The target is a DUF2442 domain-containing protein from Bacteroidales. Its binding site is made of loops, where exposed leucine and tryptophan side chains lie beside an acidic patch. The binder is an antibody Fv, numbered sequentially along each chain shown. All structures and binding outcomes described here are computed predictions, and none has been measured.

Target sequence: MLQLVWVTDAQYMGGYKIAVTFNDGKSKTVDLESHLTGQVLSPLKDLDLFRTFKVTGWTIEWANGSDIAPEFLYNC

Starting design: VH: QVQLQQSGAEVKKPGSSVKVSCKASGGSISEHLISWVRQAPGQGLEWMGGIIPVIGRTNYAQKFQGRVTITADESTSTAYMELSSLRSEDTAVYYCAQHNLLDMSLTYWGKGTLVTVSS VL: SYVLTQPPSASGTPGQRVAISCSGSNSKLRYYLVHWYQQLPGAAPKLLIYSNDERPSGVPDRFSGSNSGTSASLAISRLQSEDEADYYCAAWKRSRSITVFGGGTKVTVL

In silico complex, binder last:
């Protein structure tokens, strides 16, 4: 069982959906809408901010500094 | 419970290199993030870099980029840190530590390896 | 590069509360996970608080942490003589897989 994962690519798919590719070659589209909660992630409900994500190293990061654990993206 | 066993103290001359080992017992290092942290006498903690041994992926602090090389041997569950072009300012205790995979805190620490750089 | 600033020292008498600040070089500390490490004299660091405010098993509840988003704090309530140590905040940026340590705070129990 692979426990350590990271993101190698991410593409915007509309709404709050991101197509994510991982280090093992798996790809999936994740809908983040219901997960944009709390102090760090709730600002991402602004779609202009949401679309700013980039793969900056090991996972996606938004322009305001928010990021998401790659394991969360992999297992959700 | 993982225990990290580090190699013994070393005395080195300026301009040379040192390679410190960090062997895990009670678990494998292969799918973990292992970091190296140093502490000069009377000074604070300084992160140097880390490795994910199963894939050989490394990340280095900018200060040490070009002088530090971190490697791992999965068959012996051992990580290594090599620091080249040693200067007196590199005199420090060098720690290895293993990250918790969920929160990435440094949960398990080696006892440290004193490296003394003197002429 | 990101810098964490701690006071170099703090002190108190047994039974008092001591708080240690950890300020980032900008206002983006909310995007980091803050961990705290205790280092007793002559020992390796030990994880004290993780993920801003969580305690590992075996750490007394008189240790607590917080992250306001611009500054983090470690509080030691009911100060005891064995709490005399150096305390380091550290910030983890998960997207970058980097750790930054604060300069450390020497806590003296008077």
């Amino acid at each position: 069982m692979l426990q350590l994962v990271w993101v190698t690519d991410a593409q915007y798919m509309g709404g709050y959906k991101i197509a994510v590719t991982f280090n093992d070659g798996k790809s999936k589209t994740v809908d983040l809408e219901s997960h944009l909660t709390g102090q760090v992630l709730s600002p991402l409900k602004d779609l202009d901010l949401f679309r700013t994500f980039k793969v900056t190293g090991w996972t996606i990061e938004w322009a305001n500094g928010s990021d998401i654990a790659p394991e969360f993206l992999y297992n959700c | 419970q993982v225990q990290l066993q580090q190699s013994g103290a070393e005395v080195k001359k300026p301009g040379s290199s040192v390679k410190v080992s960090c062997k895990a017992s009670g678990g494998s290092i292969s799918e973990h993030l292992i970091s190296w942290v140093r502490q000069a006498p009377g000074q604070g903690l300084e992160w140097m870099g880390g490795i994910i041994p199963v894939i050989g992926r490394t990340n280095y602090a900018q200060k040490f980029q070009g002088r530090v090389t971190i490697t791992a041997d999965e068959s012996t569950s051992t990580a290594y840190m090599e620091l080249s072009s040693l200067r007196s300012e590199d005199t420090a205790v060098y720690y290895c530590a293993q990250h918790n995979l969920l929160d990435m805190s440094l949960t398990y620490w080696g006892k440290g390896t004193l490296v003394t750089v003197s002429s | 590069s990101y810098v964490l600033t701690q006071p170099p020292s703090a002190s108190g008498t047994p039974g008092q509360r001591v708080a240690i600040s950890c300020s980032g070089s900008n206002s983006k500390l909310r995007y980091y996970l803050v961990h705290w490490y205790q280092q007793l004299p002559g020992a390796a660091p030990k994880l004290l608080i993780y993920s801003n405010d969580e305690r590992p098993s075996g750490v007394p509840d008189r240790f607590s942490g917080s992250n306001s988003g611009t500054s983090a704090s470690l509080a030691i309530s009911r100060l005891q003589s064995e709490d005399e140590a150096d305390y380091y905040c550290a910030a983890w940026k998960r997207s970058r897989s980097i750790t930054v340590f604060g300069g450390g705070t020497k806590v003296t129990v008077l």

At the start, heavy-chain loops lie against target Leu4, Trp6 and Trp58. Light-chain CDR-L1 meets target Val40 and Asn64 to Ser66, while CDR-L3 faces target Glu61 and Asp67. Each candidate is made from, and compared with, the working design, the best found up to that point.

## Candidate 1: heavy-chain Ile55

With heavy-chain Ile55 to Met installed, the antibody is predicted to be a roughly equivalent binder. Either hydrophobic side chain at this CDR-H2 position rests on target Trp6. Heavy-chain Leu33 loses its contact with target Trp58 at no evident cost, and the working design keeps isoleucine.

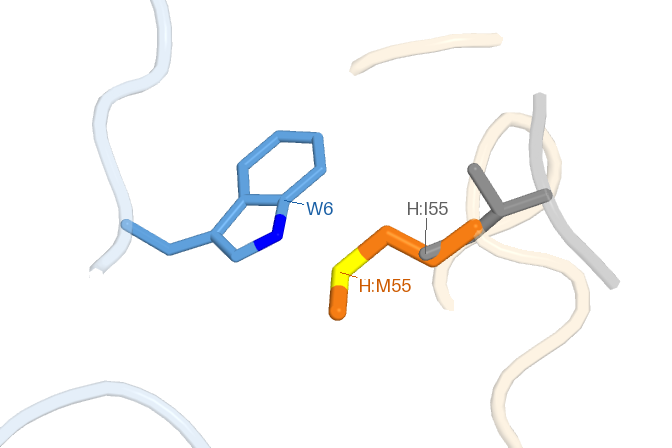
Heavy-chain Ile55 (gray) to Met (orange) is shown beside target Trp6 (blue), with the old binder laid onto the new pose. In every panel, a dashed line is a polar contact in that particular model; a bond that most other predictions lack is treated as absent in the text.

## Candidate 2: light-chain Ser95

In silico, light-chain Ser95 to Asp should lower affinity for the target. This CDR-L3 serine hydrogen-bonds to target Glu61 and Asp67, and its backbone pairs with that of target Trp58. The variant cannot be placed reliably on the target, probably because a carboxylate here is repelled by the two acids. Serine stays.

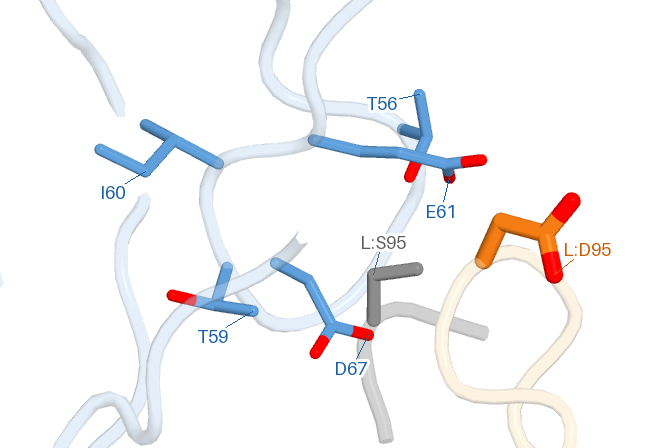
Light-chain Ser95 to Asp is laid onto the earlier pose, near target Thr59, Glu61 and Asp67.

## Candidate 3: light-chain Lys28

Under light-chain Lys28 to Gln, the modelled interface becomes weaker. The CDR-L1 lysine only grazes target Ala63 and Asn64, yet the glutamine variant has no dependable binding pose. Such slight contacts do not explain the result, although losing a positive charge near an acidic surface may contribute. The edit is dropped.

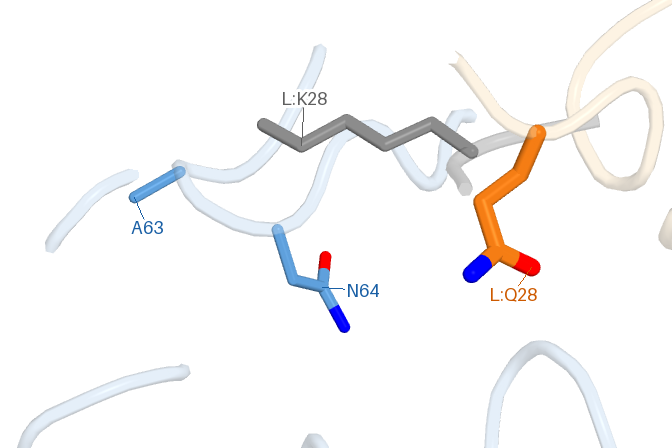
Light-chain Lys28 to Gln is shown with target Ala63 and Asn64.

## Candidate 4: light-chain Arg30

If light-chain Arg30 to Ala is introduced, the predicted verdict for binding is impairment. This arginine, also in CDR-L1, makes only marginal contact with target Gln39 and Val40, and with alanine the placement of the antibody becomes uncertain. The charge or reach of arginine may matter more than its contacts suggest, and it is retained.

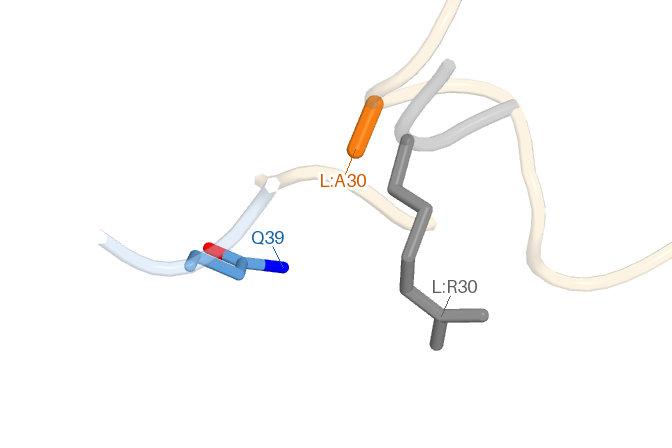
Light-chain Arg30 to Ala is shown with target Gln39.

## Candidate 5: light-chain Tyr31

With light-chain Tyr31 to Asp installed, the antibody is expected to be an inferior binder. The CDR-L1 tyrosine lies across target Val40, Asn64, Gly65 and Ser66, whereas the variant yields no well-defined complex. Aspartate is probably too small to cover this surface, and it brings negative charge toward an already acidic site. Tyrosine is kept.

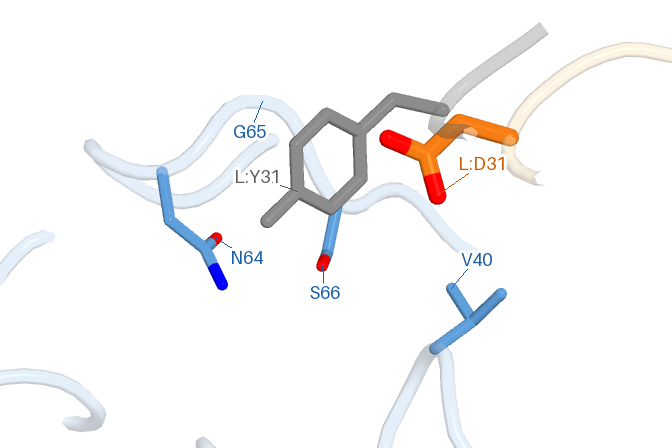
Light-chain Tyr31 to Asp is shown with target Val40, Asn64, Gly65 and Ser66.

## Candidate 6: heavy-chain Thr58

In silico, heavy-chain Thr58 to Ile should raise affinity for the target. Neither residue at this CDR-H2 position touches the target consistently, but heavy-chain Leu33 switches from target Trp58 to target Leu4. Any benefit is presumably indirect, perhaps through the way the more hydrophobic side chain seats its loop. This candidate becomes the working design.

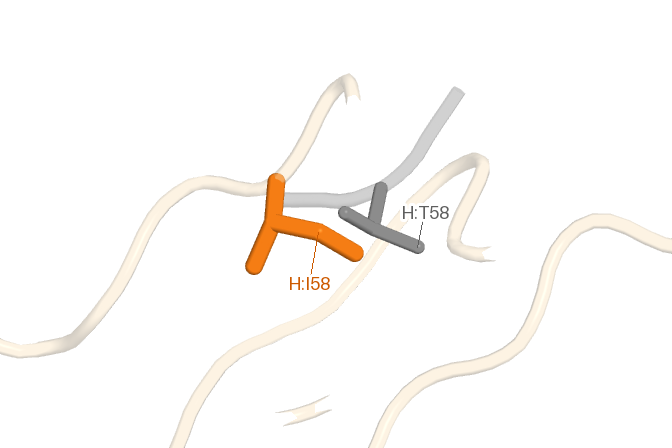
Heavy-chain Thr58 to Ile is shown, with no target residue close enough to be drawn.

## Candidate 7: heavy-chain Ile51

Under heavy-chain Ile51 to Val, the computed interface becomes neither appreciably stronger nor weaker. Valine is one carbon smaller but preserves this CDR-H2 contact with target Trp58, which suggests that the extra carbon adds little. The working design is unchanged.

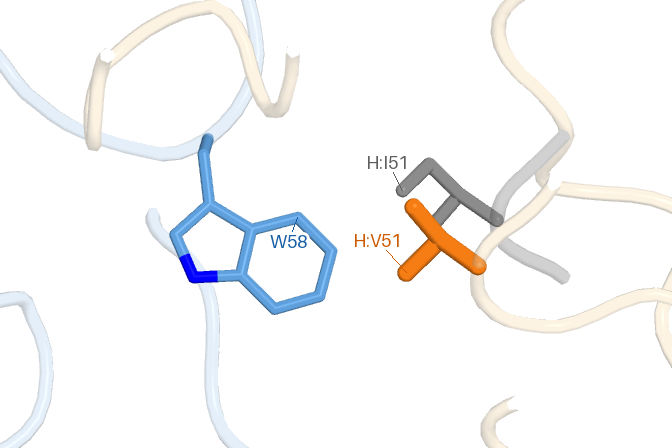
Heavy-chain Ile51 to Val is shown with target Trp58.

## Candidate 8: heavy-chain Ile55

If heavy-chain Ile55 to Met is introduced into the design carrying heavy-chain Ile58, binding is predicted to be impaired. Methionine keeps the contact with target Trp6 and also reaches target Trp58, while heavy-chain Leu33 comes away from target Leu4. This exchange does not clearly explain why a previously neutral edit now carries a cost, but it shows that a new contact need not help. The edit is not adopted.

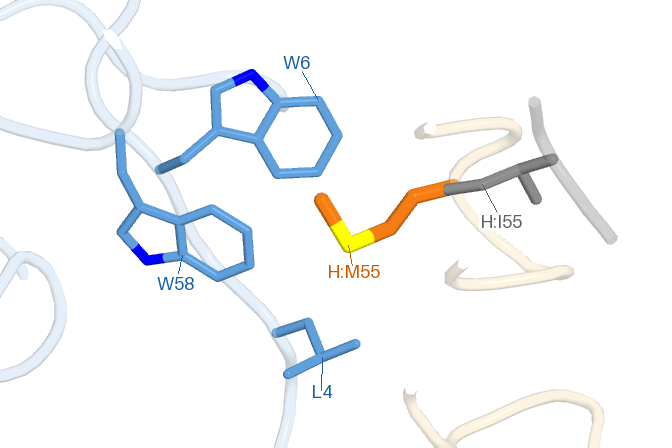
Heavy-chain Ile55 to Met is shown with target Leu4, Trp6 and Trp58, with the old binder laid onto the new pose.

## Candidate 9: light-chain Arg94

With light-chain Arg94 to Asn installed, the antibody is predicted to be a far inferior binder. The CDR-L3 arginine forms a salt bridge with target Asp67 and also lies along target Thr59, Ala69 and Pro70. No reliable pose emerges for the variant. Short, neutral asparagine probably replaces neither the charge pairing nor the extended packing, and arginine stays.

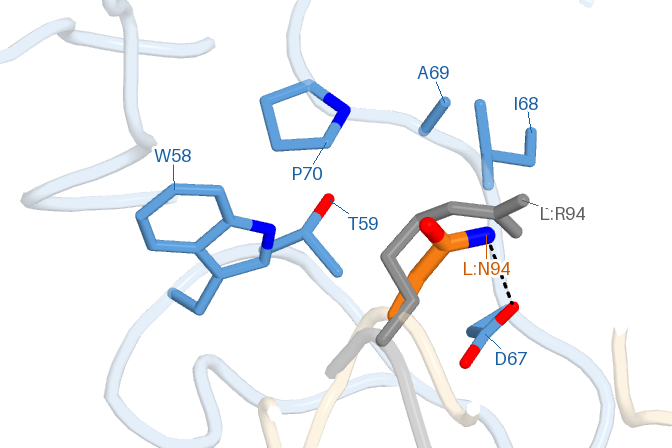
Light-chain Arg94 to Asn is shown with target Trp58, Thr59 and Asp67 through Pro70.

## Candidate 10: light-chain Arg94

In silico, light-chain Arg94 to Ser should sharply lower affinity for the target. Serine is smaller still and cannot form the salt bridge to target Asp67, and the complex is again poorly defined. Together the two substitutions suggest that polarity alone is insufficient here, although they do not separate charge from length. Arginine is again retained.

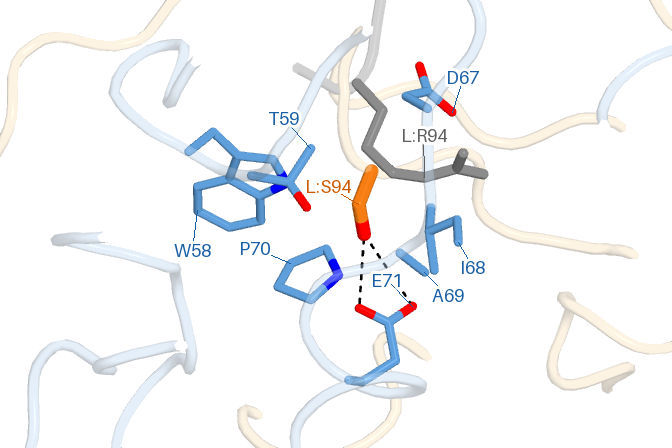
Light-chain Arg94 to Ser is shown with target Trp58, Thr59 and Asp67 through Glu71.

## Candidate 11: heavy-chain Leu106

Under heavy-chain Leu106 to Arg, the modelled interface becomes much stronger. This CDR-H3 position has no persistent target contact before or after, but packing shifts elsewhere. Heavy-chain Glu31, Val54 and Ile55 gain contacts with target Leu4, Trp6 and Trp58, respectively. Heavy-chain Leu33 and Ile52 both leave target Leu4, and the latter also leaves target Trp58.

The arginine may reseat the heavy chain on the hydrophobic patch, or its charge may complement the acidic target from a distance. The contacts do not establish either mechanism. The edit joins heavy-chain Ile58 in the working design.

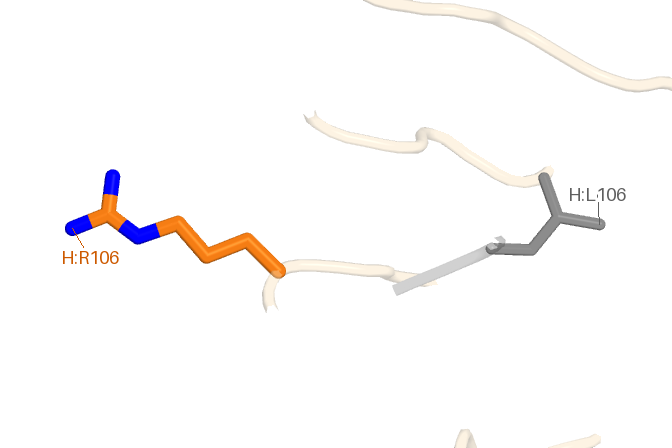
Heavy-chain Leu106 to Arg is shown with the old binder laid onto the new pose and no target residue near enough to be drawn.

## Candidate 12: heavy-chain Ile55

If heavy-chain Ile55 to Met is introduced with heavy-chain Arg106 also present, the computed verdict for binding is impairment. Isoleucine now touches both target Trp6 and Trp58, so methionine adds no new partner, and light-chain Arg94 loses a contact with target Ile68. The local contacts offer no explanation, though the more flexible methionine may fit less well in some settings. Isoleucine remains.

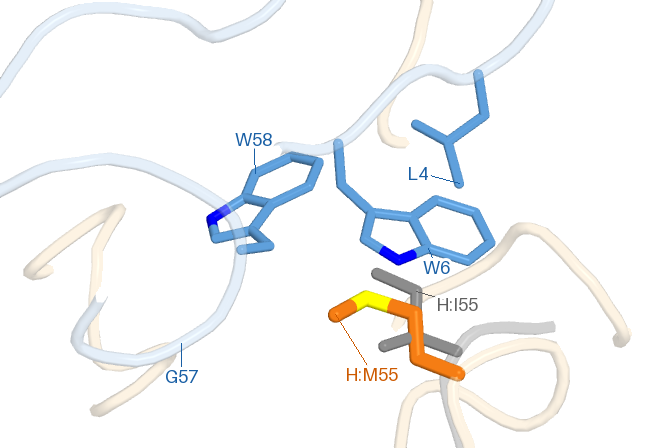
Heavy-chain Ile55 to Met is shown with target Leu4, Trp6, Gly57 and Trp58.

## Candidate 13: heavy-chain Leu102

With heavy-chain Leu102 to Ile installed, the antibody is expected to be a much poorer binder. The CDR-H3 leucine nestles against target Leu2, Gln3 and Leu4. Isoleucine keeps only Leu4 of these and picks up target Glu71, while light-chain Arg94 loses target Ile68. The two side chains are isomers, so shape is the likely cause: branching next to the backbone may spoil the fit to the target's N-terminal segment. Leucine is kept.

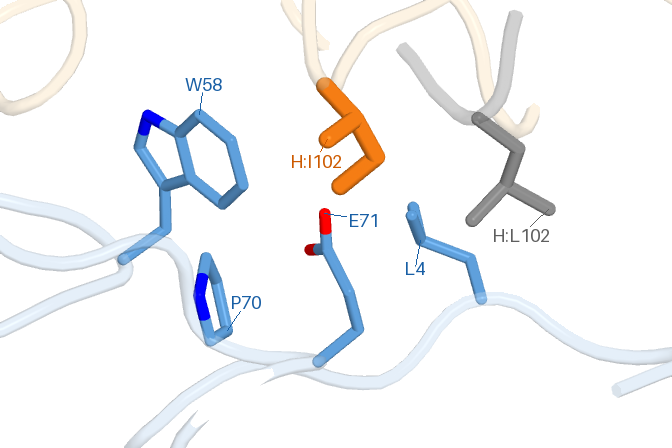
Heavy-chain Leu102 to Ile is shown with target Leu4, Trp58, Pro70 and Glu71, with the old binder laid onto the new pose.

## Candidate 14: light-chain Ser95

In silico, light-chain Ser95 to Ala should raise affinity for the target. Alanine gives up the hydroxyl's hydrogen bonds to target Glu61 and Asp67, but still sits against both and keeps the backbone hydrogen bond to Asp67. Target Glu61 gains a salt bridge from light-chain Lys93 and packing from light-chain Arg96, so removing the hydroxyl may free it for these basic neighbours.

Light-chain Arg94 loses target Ile68 here too, which argues against that loss alone explaining the previous two results. The edit enters the working design.

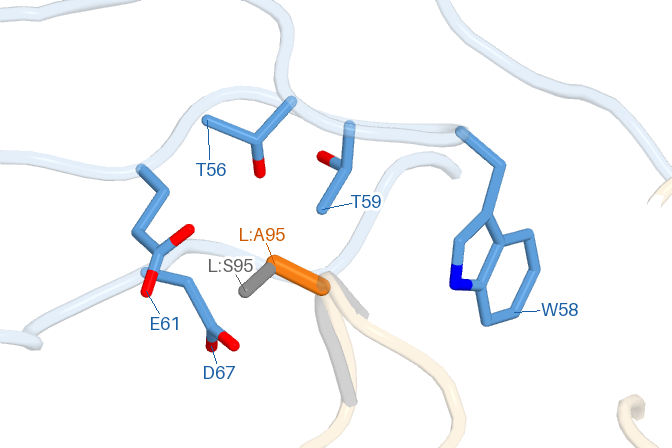
Light-chain Ser95 to Ala is shown with target Trp58, Thr59, Glu61 and Asp67.

## Candidate 15: light-chain Trp92

Under light-chain Trp92 to Ile, the predicted interface becomes much weaker. The CDR-L3 tryptophan rests against target Trp58, whereas isoleucine makes no lasting target contact. Light-chain Lys93 also loses its salt bridge to target Asp67, and light-chain Arg94 its packing against target Trp58. The large ring probably both covers the target and braces its own loop. The edit is rejected.

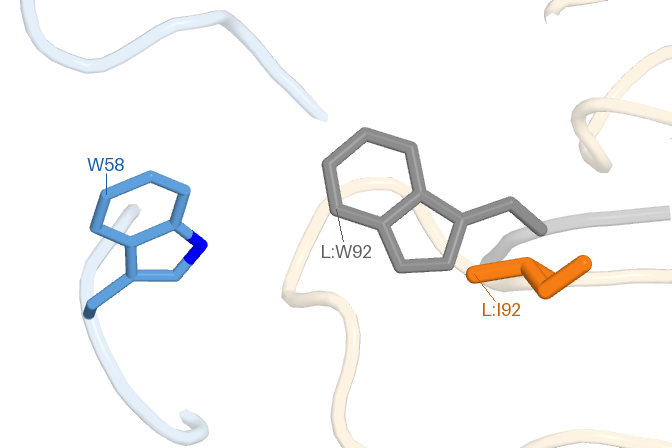
Light-chain Trp92 to Ile is shown with target Trp58.

## Final design and target preferences

The best design carries heavy-chain Thr58 to Ile, heavy-chain Leu106 to Arg and light-chain Ser95 to Ala. It is predicted to bind far better than the starting design, and its interface is modelled with confidence.

Final design: VH: QVQLQQSGAEVKKPGSSVKVSCKASGGSISEHLISWVRQAPGQGLEWMGGIIPVIGRINYAQKFQGRVTITADESTSTAYMELSSLRSEDTAVYYCAQHNLLDMSRTYWGKGTLVTVSS VL: SYVLTQPPSASGTPGQRVAISCSGSNSKLRYYLVHWYQQLPGAAPKLLIYSNDERPSGVPDRFSGSNSGTSASLAISRLQSEDEADYYCAAWKRARSITVFGGGTKVTVL

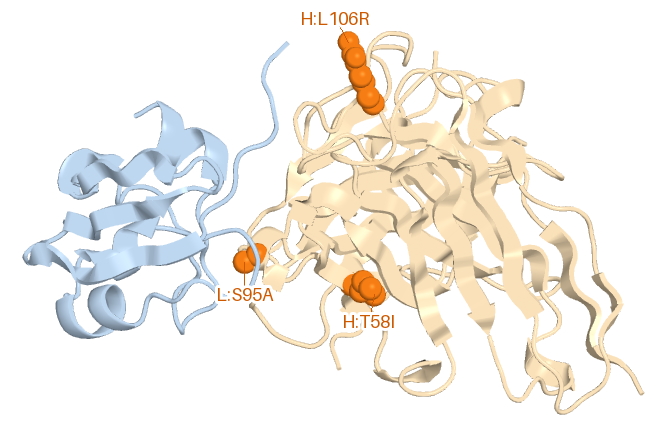
The final complex is shown with the target in pale blue, the binder in pale orange and side chains that differ from the start as orange spheres.

Over target Leu2, Leu4, Trp6 and Trp58, the predictions favor hydrophobic side chains of particular shapes: leucine at heavy-chain 102, isoleucine at heavy-chain 55 and tryptophan at light-chain 92. Heavy-chain Val54 and Leu101 add to this surface but are untested. Facing target Glu61 and Asp67, they favor a basic CDR-L3, with light-chain Lys93, Arg94 and Arg96 forming salt bridges around a small, neutral residue at position 95, preferably alanine.

In CDR-L1, they favor keeping light-chain Lys28, Arg30 and the aromatic Tyr31, the last two of which hydrogen-bond to target Gln39 and Asn64, respectively, in the final model. Away from direct contact, they favor isoleucine at heavy-chain 58 and arginine at heavy-chain 106.

The predictions argue against aspartate at light-chain 31 or 95, neutral replacements for the basic residues at light-chain 28, 30 and especially 94, and loss of the ring at light-chain 92. Even conservative hydrophobic exchanges warrant caution, as methionine at heavy-chain 55 is at best neutral in the models and isoleucine at heavy-chain 102 is strongly disfavored.